# A two-helix minibinder against a UpxY family antiterminator

The target was a UpxY family transcription antiterminator from an Ignavibacteria bacterium, possibly a single domain of the full protein.

Target sequence: MKAVDNVHWFVFYTKPRWEKKIHEKLILKGLESYLPLIKTWRQWSDRKKLVEEPLFKSYIFAHVNEKGRLAVLQTEGIVRCVSFNGKIAVVPDHQIEYVKRIVEFKQENLKVVEQIHKGTRVRVISGPLEGMEGYVEYVDEDKWIVFNVEAVNHSIRVKLSKDEVIKILDAESKVESKKFHYKNIL

The site combined a strand surface (target V11, Y13, Y59, F61 and R80), a helix (H94, Q95, Y98, V99, I102 and K106) and loops carrying P16, R17, F56, K57, S83 and F84. The binder was a 70-residue protein with two helices.

Starting binder sequence: QSSAAEFMEQLIRANRRMLREVRRELRQAERQGGGNEERARQLREREEDLEGNLPMMFEMYFLVAQQERQ

The predicted pose of the binder on its target:
């Protein structure tokens, strides 16, 4: 049985807001799927509510062989299997593990970071971002570090606790002239 | 089988292609007016979601690229 031996992670594009429903449908079909979710606080009229939302909206992962991939495609709400340059994308196994670690990191860092202000220069001292330097860009009850990655014209926003960063105070940083660019990503 | 960083780069490119498709369809729906209000609303929602994905996708790319250098 050739198809049974070729189990891979694939990524699928879904109808908006169908991710959880599709995940449940795949489970009922006996198909292994992974929908990475992250909890965020949302402001409702008179209170805050904790909600779970997809890490990547309109995307879901499935660990299946070719027969299973076709079964996922036939599930209501699935739009297409993601492909790169006309070739069906296969997600490396360790990328799924990275996604899981990022989700865990972000859940652990929902707490408000203290004693660091907008504009404070920081260095990350623990976790998957260890060694990175940046400036706190804006705060939604947490402190954020924004980095500009010139190769992809991208800024990164991360919630951190004060135990995960150290304030950088010295003026000895000569390479800071190539400073991180504060920007939202288009 | 590509590296995690290469996968994330390609996923970002795929997400941007989808965003361009949605924007093209949205412009078409808005120009046609009447009878397309529901479709236009759904397309704006999809546009917002795809735009919102990019910061997290870039963050993931950066993290895995750093990890793979070590």
């Amino acid at each position: 049985m050739k198809a049974v031996d070729n189990v891979h992670w694939f990524v699928f594009y879904t109808k908006p807001r169908w991710e959880k429903k599709i995940h449940e449908k795949l489970i009922l079909k006996g198909l292994e799927s992974y929908l990475p979710l992250i909890k965020t606080w949302r402001q409702w009229s008179d209170r805050k509510k904790l909600v779970e939302e997809p890490l990547f909206k309109s995307y879901i992962f499935a660990h299946v062989n070719e027969k299973g991939r076709l079964a996922v495609l036939q599930t209501e709400g699935i739009v297409r299997c993601v492909s790169f340059n006309g070739k069906i994308a296969v997600v490396p196994d360790h990328q799924i593990e990275y996604v899981k670690r990022i989700v865990e990191f972000k859940q652990e860092n929902l707490k408000v970071v203290e004693q660091i202000h907008k504009g404070t220069r920081v260095r990350v001292i623990s976790g998957p971002l260890e060694g990175m330097e940046g400036y706190v860009e804006y705060v939604d009850e947490d402190k954020w570090i924004v980095f500009n990655v010139e190769a992809v014209n991208h800024s990164i926003r991360v919630k951190l606790s004060k135990d995960e960063v150290i304030k950088i105070l010295d003026a000895e940083s000569k390479v800071e002239s190539k400073k991180f660019h504060y920007k939202n990503i288009l | 089988q590509s590296s995690a960083a290469e996968f994330m780069e390609q996923l970002i490119r795929a997400n941007r292609r989808m965003l361009r498709e949605v924007r093209r369809e949205l412009r078409q729906a808005e120009r046609q007016g009447g009878g397309n209000e529901e479709r236009a609303r759904q397309l704006r929602e999809r546009e917002e979601d795809l735009e919102g994905n990019l910061p997290m996708m870039f963050e993931m790319y950066f993290l895995v690229a750093q990890q793979e250098r070590q």

All structures and effects on binding described here were computed, and none was tested by experiment. Each design was made from, and compared with, the incumbent, meaning the best design up to that point. Mutations always refer to the binder.

## Polar contacts along both helices

N53R/E68Q greatly reduced predicted binding. In helix 2, binder N53 had rested against target F56 and K57 and hydrogen-bonded to the K57 backbone, while binder E68 had bonded to target H94. The mutant could not be placed reliably on the target, so its contacts were unknown. A long, positive arginine may have fitted poorly beside the lysine, though neither mutation was tested alone.

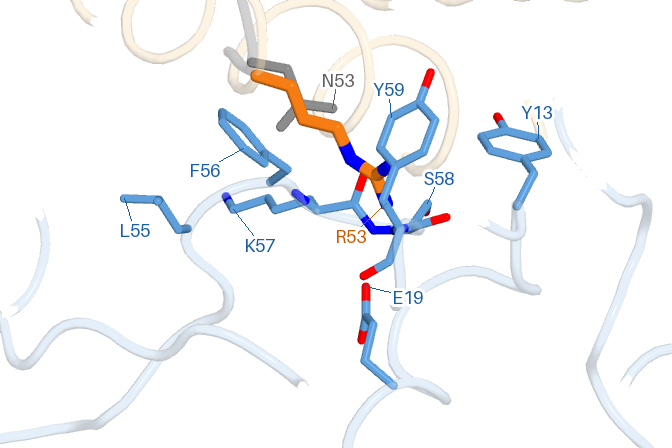
N53R, overlaid on the earlier pose near target F56, K57 and Y59, with the old side chain in gray, the new one in orange and target residues in blue. Only one of the repeated predictions is pictured each time, with dashes for its possible hydrogen bonds; the description keeps to bonds found in a majority of the models.

With A4T/N15V, predicted binding also fell sharply. In helix 1, binder A4 had touched target Q95 and Y98 and made a backbone hydrogen bond to H94, and binder N15 had bonded to target Y59. Again no dependable pose emerged. Valine cannot make a side-chain hydrogen bond, and both new residues are β-branched, which helices tend to disfavor.

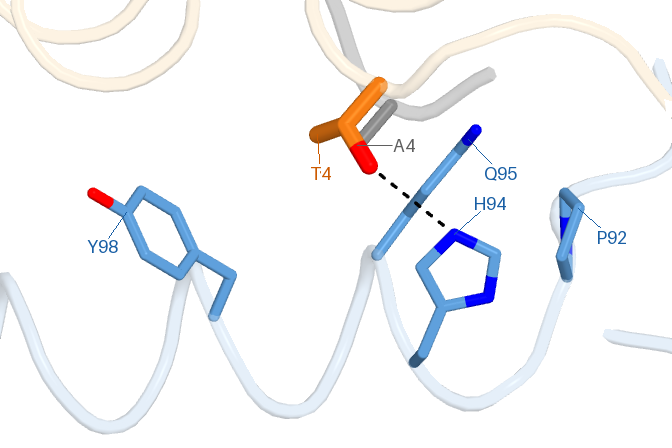
A4T beside target P92, H94, Q95 and Y98.

## Hydrophobic contacts around target P16, F56 and F84

Q10A/R46M/F58E reduced predicted binding. Binder A10 still touched target F84. Binder M46 stayed against target Y13 and P16 but lacked arginine's hydrogen bonds to Y13 and the T14 backbone, and binder E58 gave up phenylalanine's contacts with target H154 and I185. The pose shifted, bringing binder D49 near the like-charged target E19. Any of these changes could have contributed.

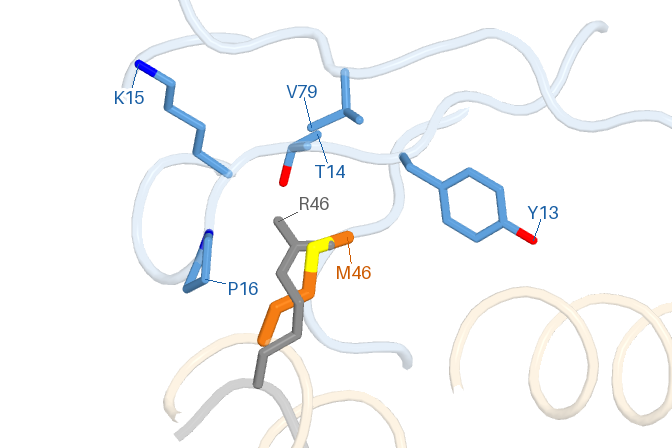
R46M near target Y13, T14 and P16.

Predicted binding was greatly reduced by M56L/M60L. Binder M56 had reached target L55, F56 and K106, whereas leucine reached only L55. At binder position 60, leucine kept target F56 and I102 but lost V99. The branched, less flexible leucines may have followed this surface less well than the methionines, despite being similarly hydrophobic.

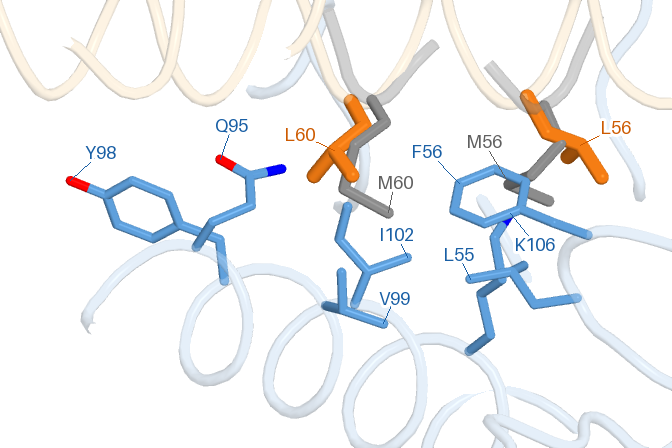
M56L and M60L among target L55, F56, V99, I102 and K106.

A14G/Q67G gave reduced predicted binding. Binder A14 had lain against target F84 and binder Q67 against target Y98, and neither glycine held a steady contact. The pose also moved. Removing side chains from these aromatic rings, together with glycine's tendency to loosen a helix, was a plausible cause.

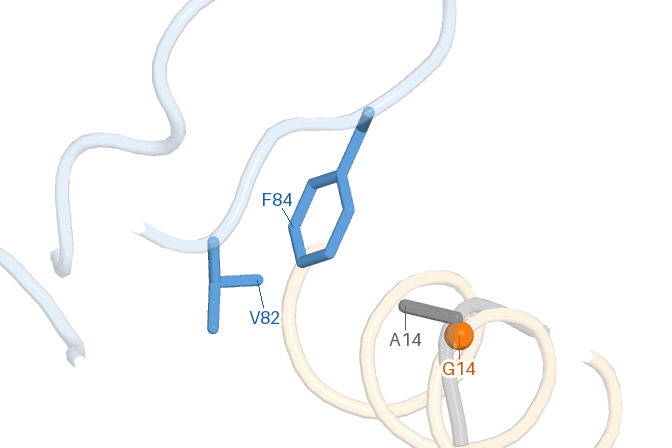
A14G next to target V82 and F84.

## The target's H94–I102 helix and strand surface

A4G/Q66E improved predicted binding and became the incumbent. Binder G4 kept the backbone hydrogen bond to target H94 but lost alanine's packing against Q95 and Y98. Binder position 66 had no steady target contact before or after. The contacts did not explain the gain, although a smaller residue 4 might have eased the approach of helix 1.

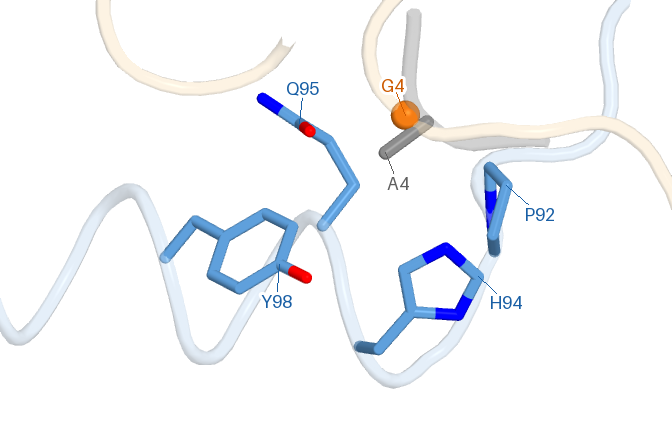
A4G beside target P92, H94, Q95 and Y98.

Adding M18F/M60V/V64T improved predicted binding again, and this design became the incumbent. Binder F18 retained methionine's contacts with target Y13 and R80 and added Y59 and V82, as suited a broad ring on a partly aromatic surface. Binder V60 held target F56 and I102 without reaching V99. Binder T64 stayed against target Y98, and its hydroxyl added a hydrogen bond to Q95 that valine could not make.

Elsewhere, binder F7 and M8 left target Q95 and gained F61 and F56, respectively. The new ring and hydroxyl both offered reasonable explanations, but no design separated the three mutations.

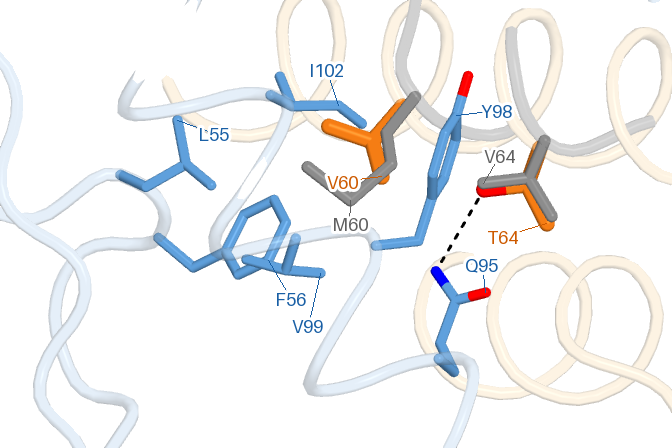
M60V and V64T facing target F56, Q95, Y98 and I102.

## Helix 2 along the target's L55–K57 loop

D49A/Q67M left predicted binding essentially unchanged and was not carried forward. Binder A49 still touched target K57 but lost aspartate's salt bridges to target R17 and K57. Binder M67 extended the existing contact with target Y98 to R101 and I102. Either the salt bridges contributed little, as is common for exposed ones, or the added packing offset their loss.

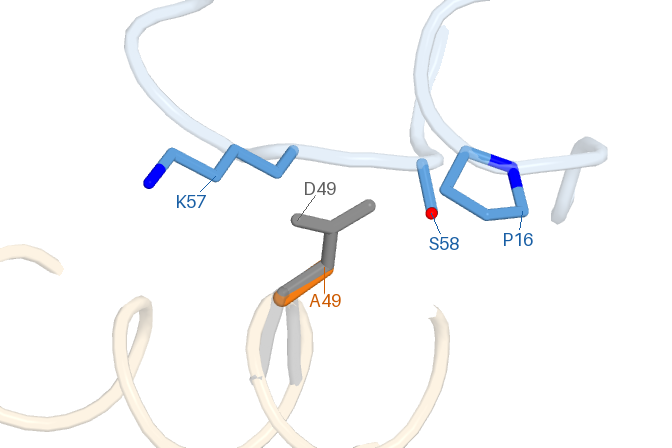
D49A near target P16, K57 and S58, with the old binder overlaid on the new pose.

Predicted binding was likewise about the same with M56I/F58A, so the incumbent stayed. Binder I56 lost target K106 but kept L55 and F56. Binder F58, which by then rested on target L186, lost that contact as alanine and appeared dispensable. The leucine tried earlier at position 56 had also lost target F56, suggesting that this ring mattered more than K106, though the accompanying mutations differed.

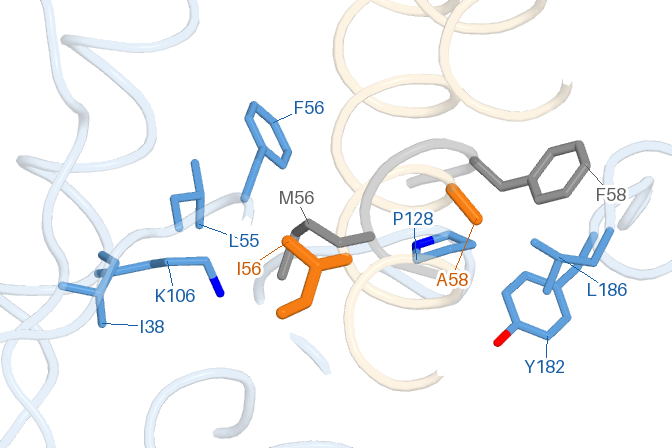
M56I and F58A with target L55, F56, K106 and L186.

## Helix 1 and the edges of the site

G4T/M8R/R46S brought a large reduction in predicted binding. Binder G4 had only grazed the target in the incumbent, whereas T4 bonded to target H94 and pressed against Q95. Binder R8 lay against target Q95 in place of methionine's contact with F56, and binder S46 only brushed target P16, where arginine had packed.

The pose shifted, breaking the contact of binder F7 with target F84 and the bond from binder T64 to target Q95. A charge at the hydrophobic position 8, or bulk at position 4, may have displaced helix 1.

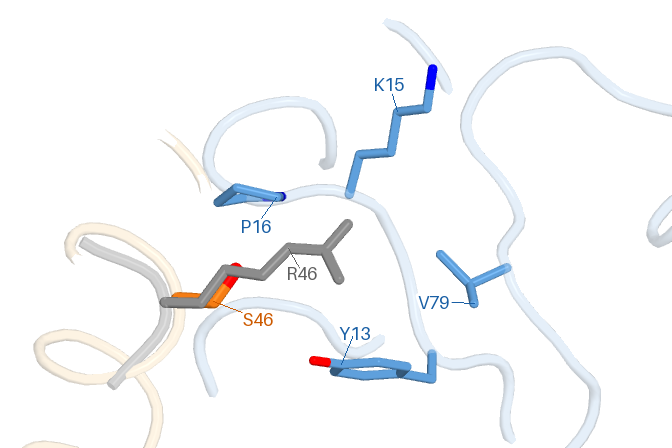
R46S near target Y13, K15 and P16.

R17K/E68R reduced predicted binding. Binder R17 had hydrogen-bonded to the backbone of target S83. Lysine lost that bond and put its positive charge near target R80, so conserving the charge did not conserve the interaction. Binder E68 had only skimmed target H94, and arginine there made no steady contact, which pointed tentatively to position 17.

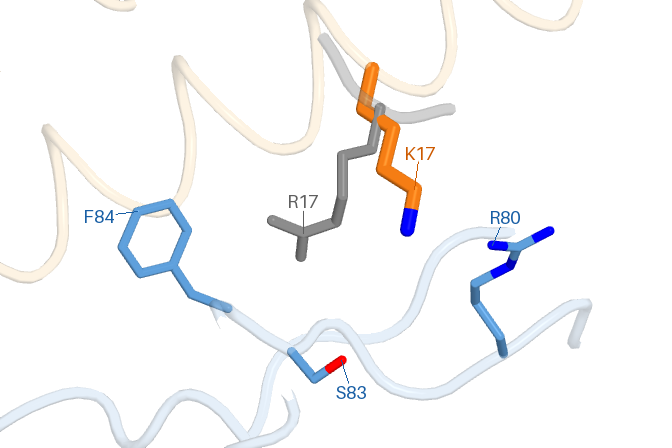
R17K beside target R80, S83 and F84.

For S2Q/N15Y/R17I, predicted binding was much reduced. Binder position 2 remained marginal, near target P92 and H94. Binder Y15 lay against target Y13 and Y59 but lost asparagine's hydrogen bond to Y59, and binder I17 lost the bond to target S83. In the shifted pose, binder F7 left target V11 and F61, and binder M8 left target F56. The bulky tyrosine may have pushed helix 1 out of place.

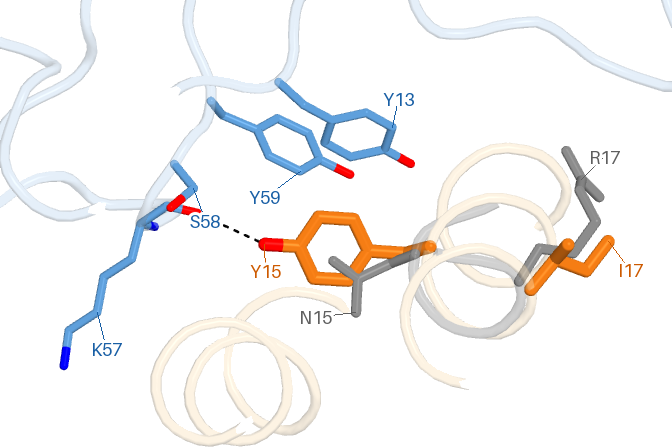
The N15Y/R17I design near target Y13, K57 and Y59, with the old binder overlaid on the new pose.

R46D/F62E made no real difference to predicted binding and was not kept. Binder D46 touched target P16 just as arginine had, and binder position 62 had no steady contact as either residue. Tolerance of a charge reversal suggested that this incumbent did not need a positive residue at position 46.

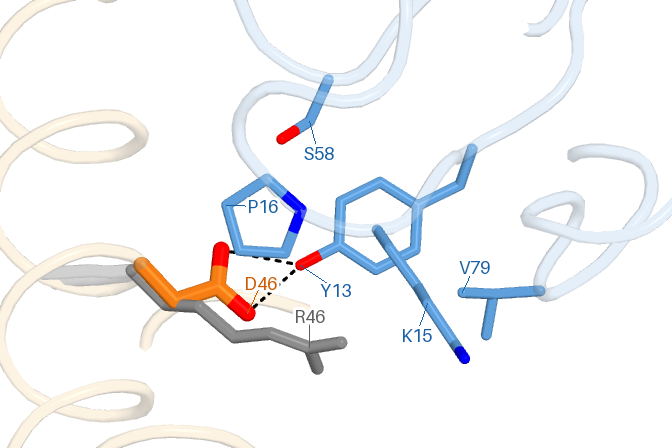
R46D near target Y13, K15 and P16.

Predicted binding was reduced with R17I/E68I. Binder I17 merely grazed target F84 and could not replace the hydrogen bond to the S83 backbone. Binder I68 lost the faint contact with target H94, and the pose moved. Every replacement of binder R17 had now lost that bond and fared worse, consistent with a role for the guanidinium group, although other mutations were always present.

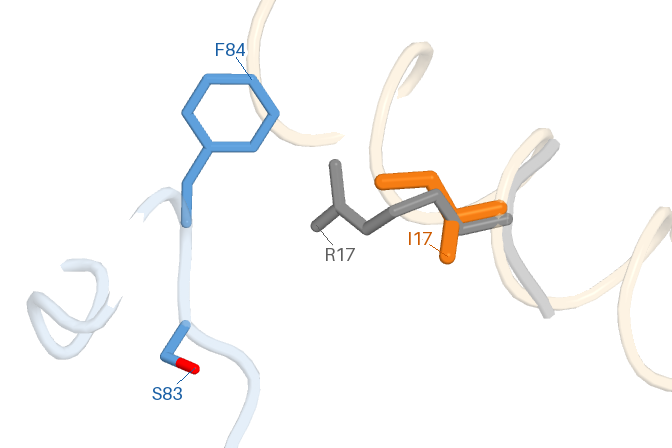
R17I next to target S83 and F84.

## The binder's N terminus and the target K57 backbone

Q1M/G4R/N53S reduced predicted binding. Binder M1 lost glutamine's contact with target P92, while binder R4 made a backbone hydrogen bond to target H94. Binder S53 preserved the bond to the target K57 backbone but no longer filled the space against F56 and K57. The pose shifted, and binder F7 and L11 left target F61 and Y59, respectively. Serine may have been too small, or arginine too large.

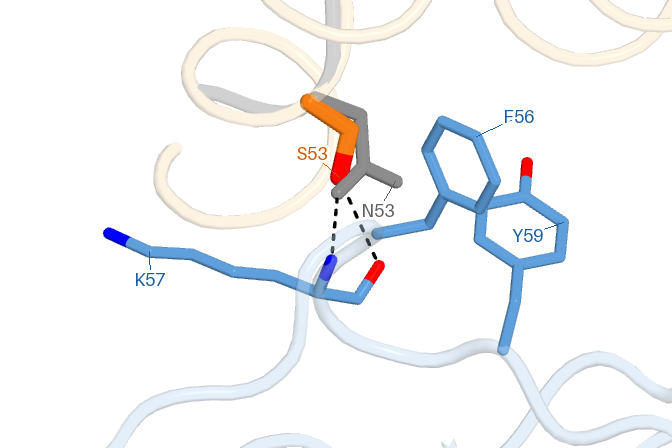
N53S near target F56, K57 and Y59, with the old binder overlaid on the new pose.

S2D/N53S/T64I also lowered predicted binding. Binder position 2 remained peripheral, and binder S53 again kept its hydrogen bond while losing its packing. Binder I64 touched target Y98 and I102 but gave up threonine's bond to Q95. The pose moved, taking binder F7 off target V11 and F61. The repeated result with serine suggested that position 53 needed asparagine's size as well as its polarity.

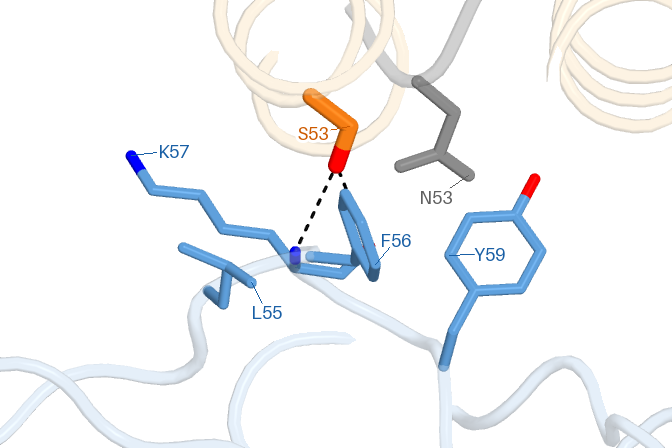
N53S beside target L55, F56, K57 and Y59.

## The whole interface

The best design overall carried A4G/M18F/M60V/V64T/Q66E. Its predicted binding was greatly improved over the start, and its interface was modeled with confidence.

Final binder sequence: QSSGAEFMEQLIRANRRFLREVRRELRQAERQGGGNEERARQLREREEDLEGNLPMMFEVYFLTAEQERQ

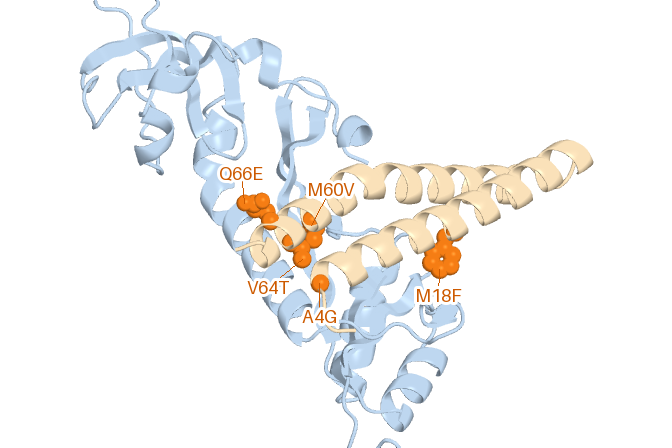
The final complex, with the target in pale blue, the binder in pale orange and side chains that differ from the start shown as orange spheres.

The predictions favored a hydrophobic core on both binder helices. In helix 1, binder F7 lay among target V11, F61, F84, V91 and P92, binder M8 met target F56, and binder F18 covered target Y13, Y59, R80 and V82. In helix 2, binder M56 (or isoleucine), M57 and V60 gathered around target F56, with binder L63 against target Y98 and I102.

Around that core, the models favored well-fitted hydrogen-bonding side chains: binder N15 for target Y59, binder R17 for the target S83 backbone, binder N53 for the target K57 backbone and binder T64 for target Q95. Glycine was preferred at binder position 4, while positions 46, 49, 58 and 62 each tolerated a substitution.

Changes to avoid, on these predictions, were larger residues at binder position 4, arginine at 8, replacements at 15, 17 or 53, paired leucines at 56 and 60, and paired glycines at 14 and 67. Because every design combined mutations, each single-position preference remained an inference.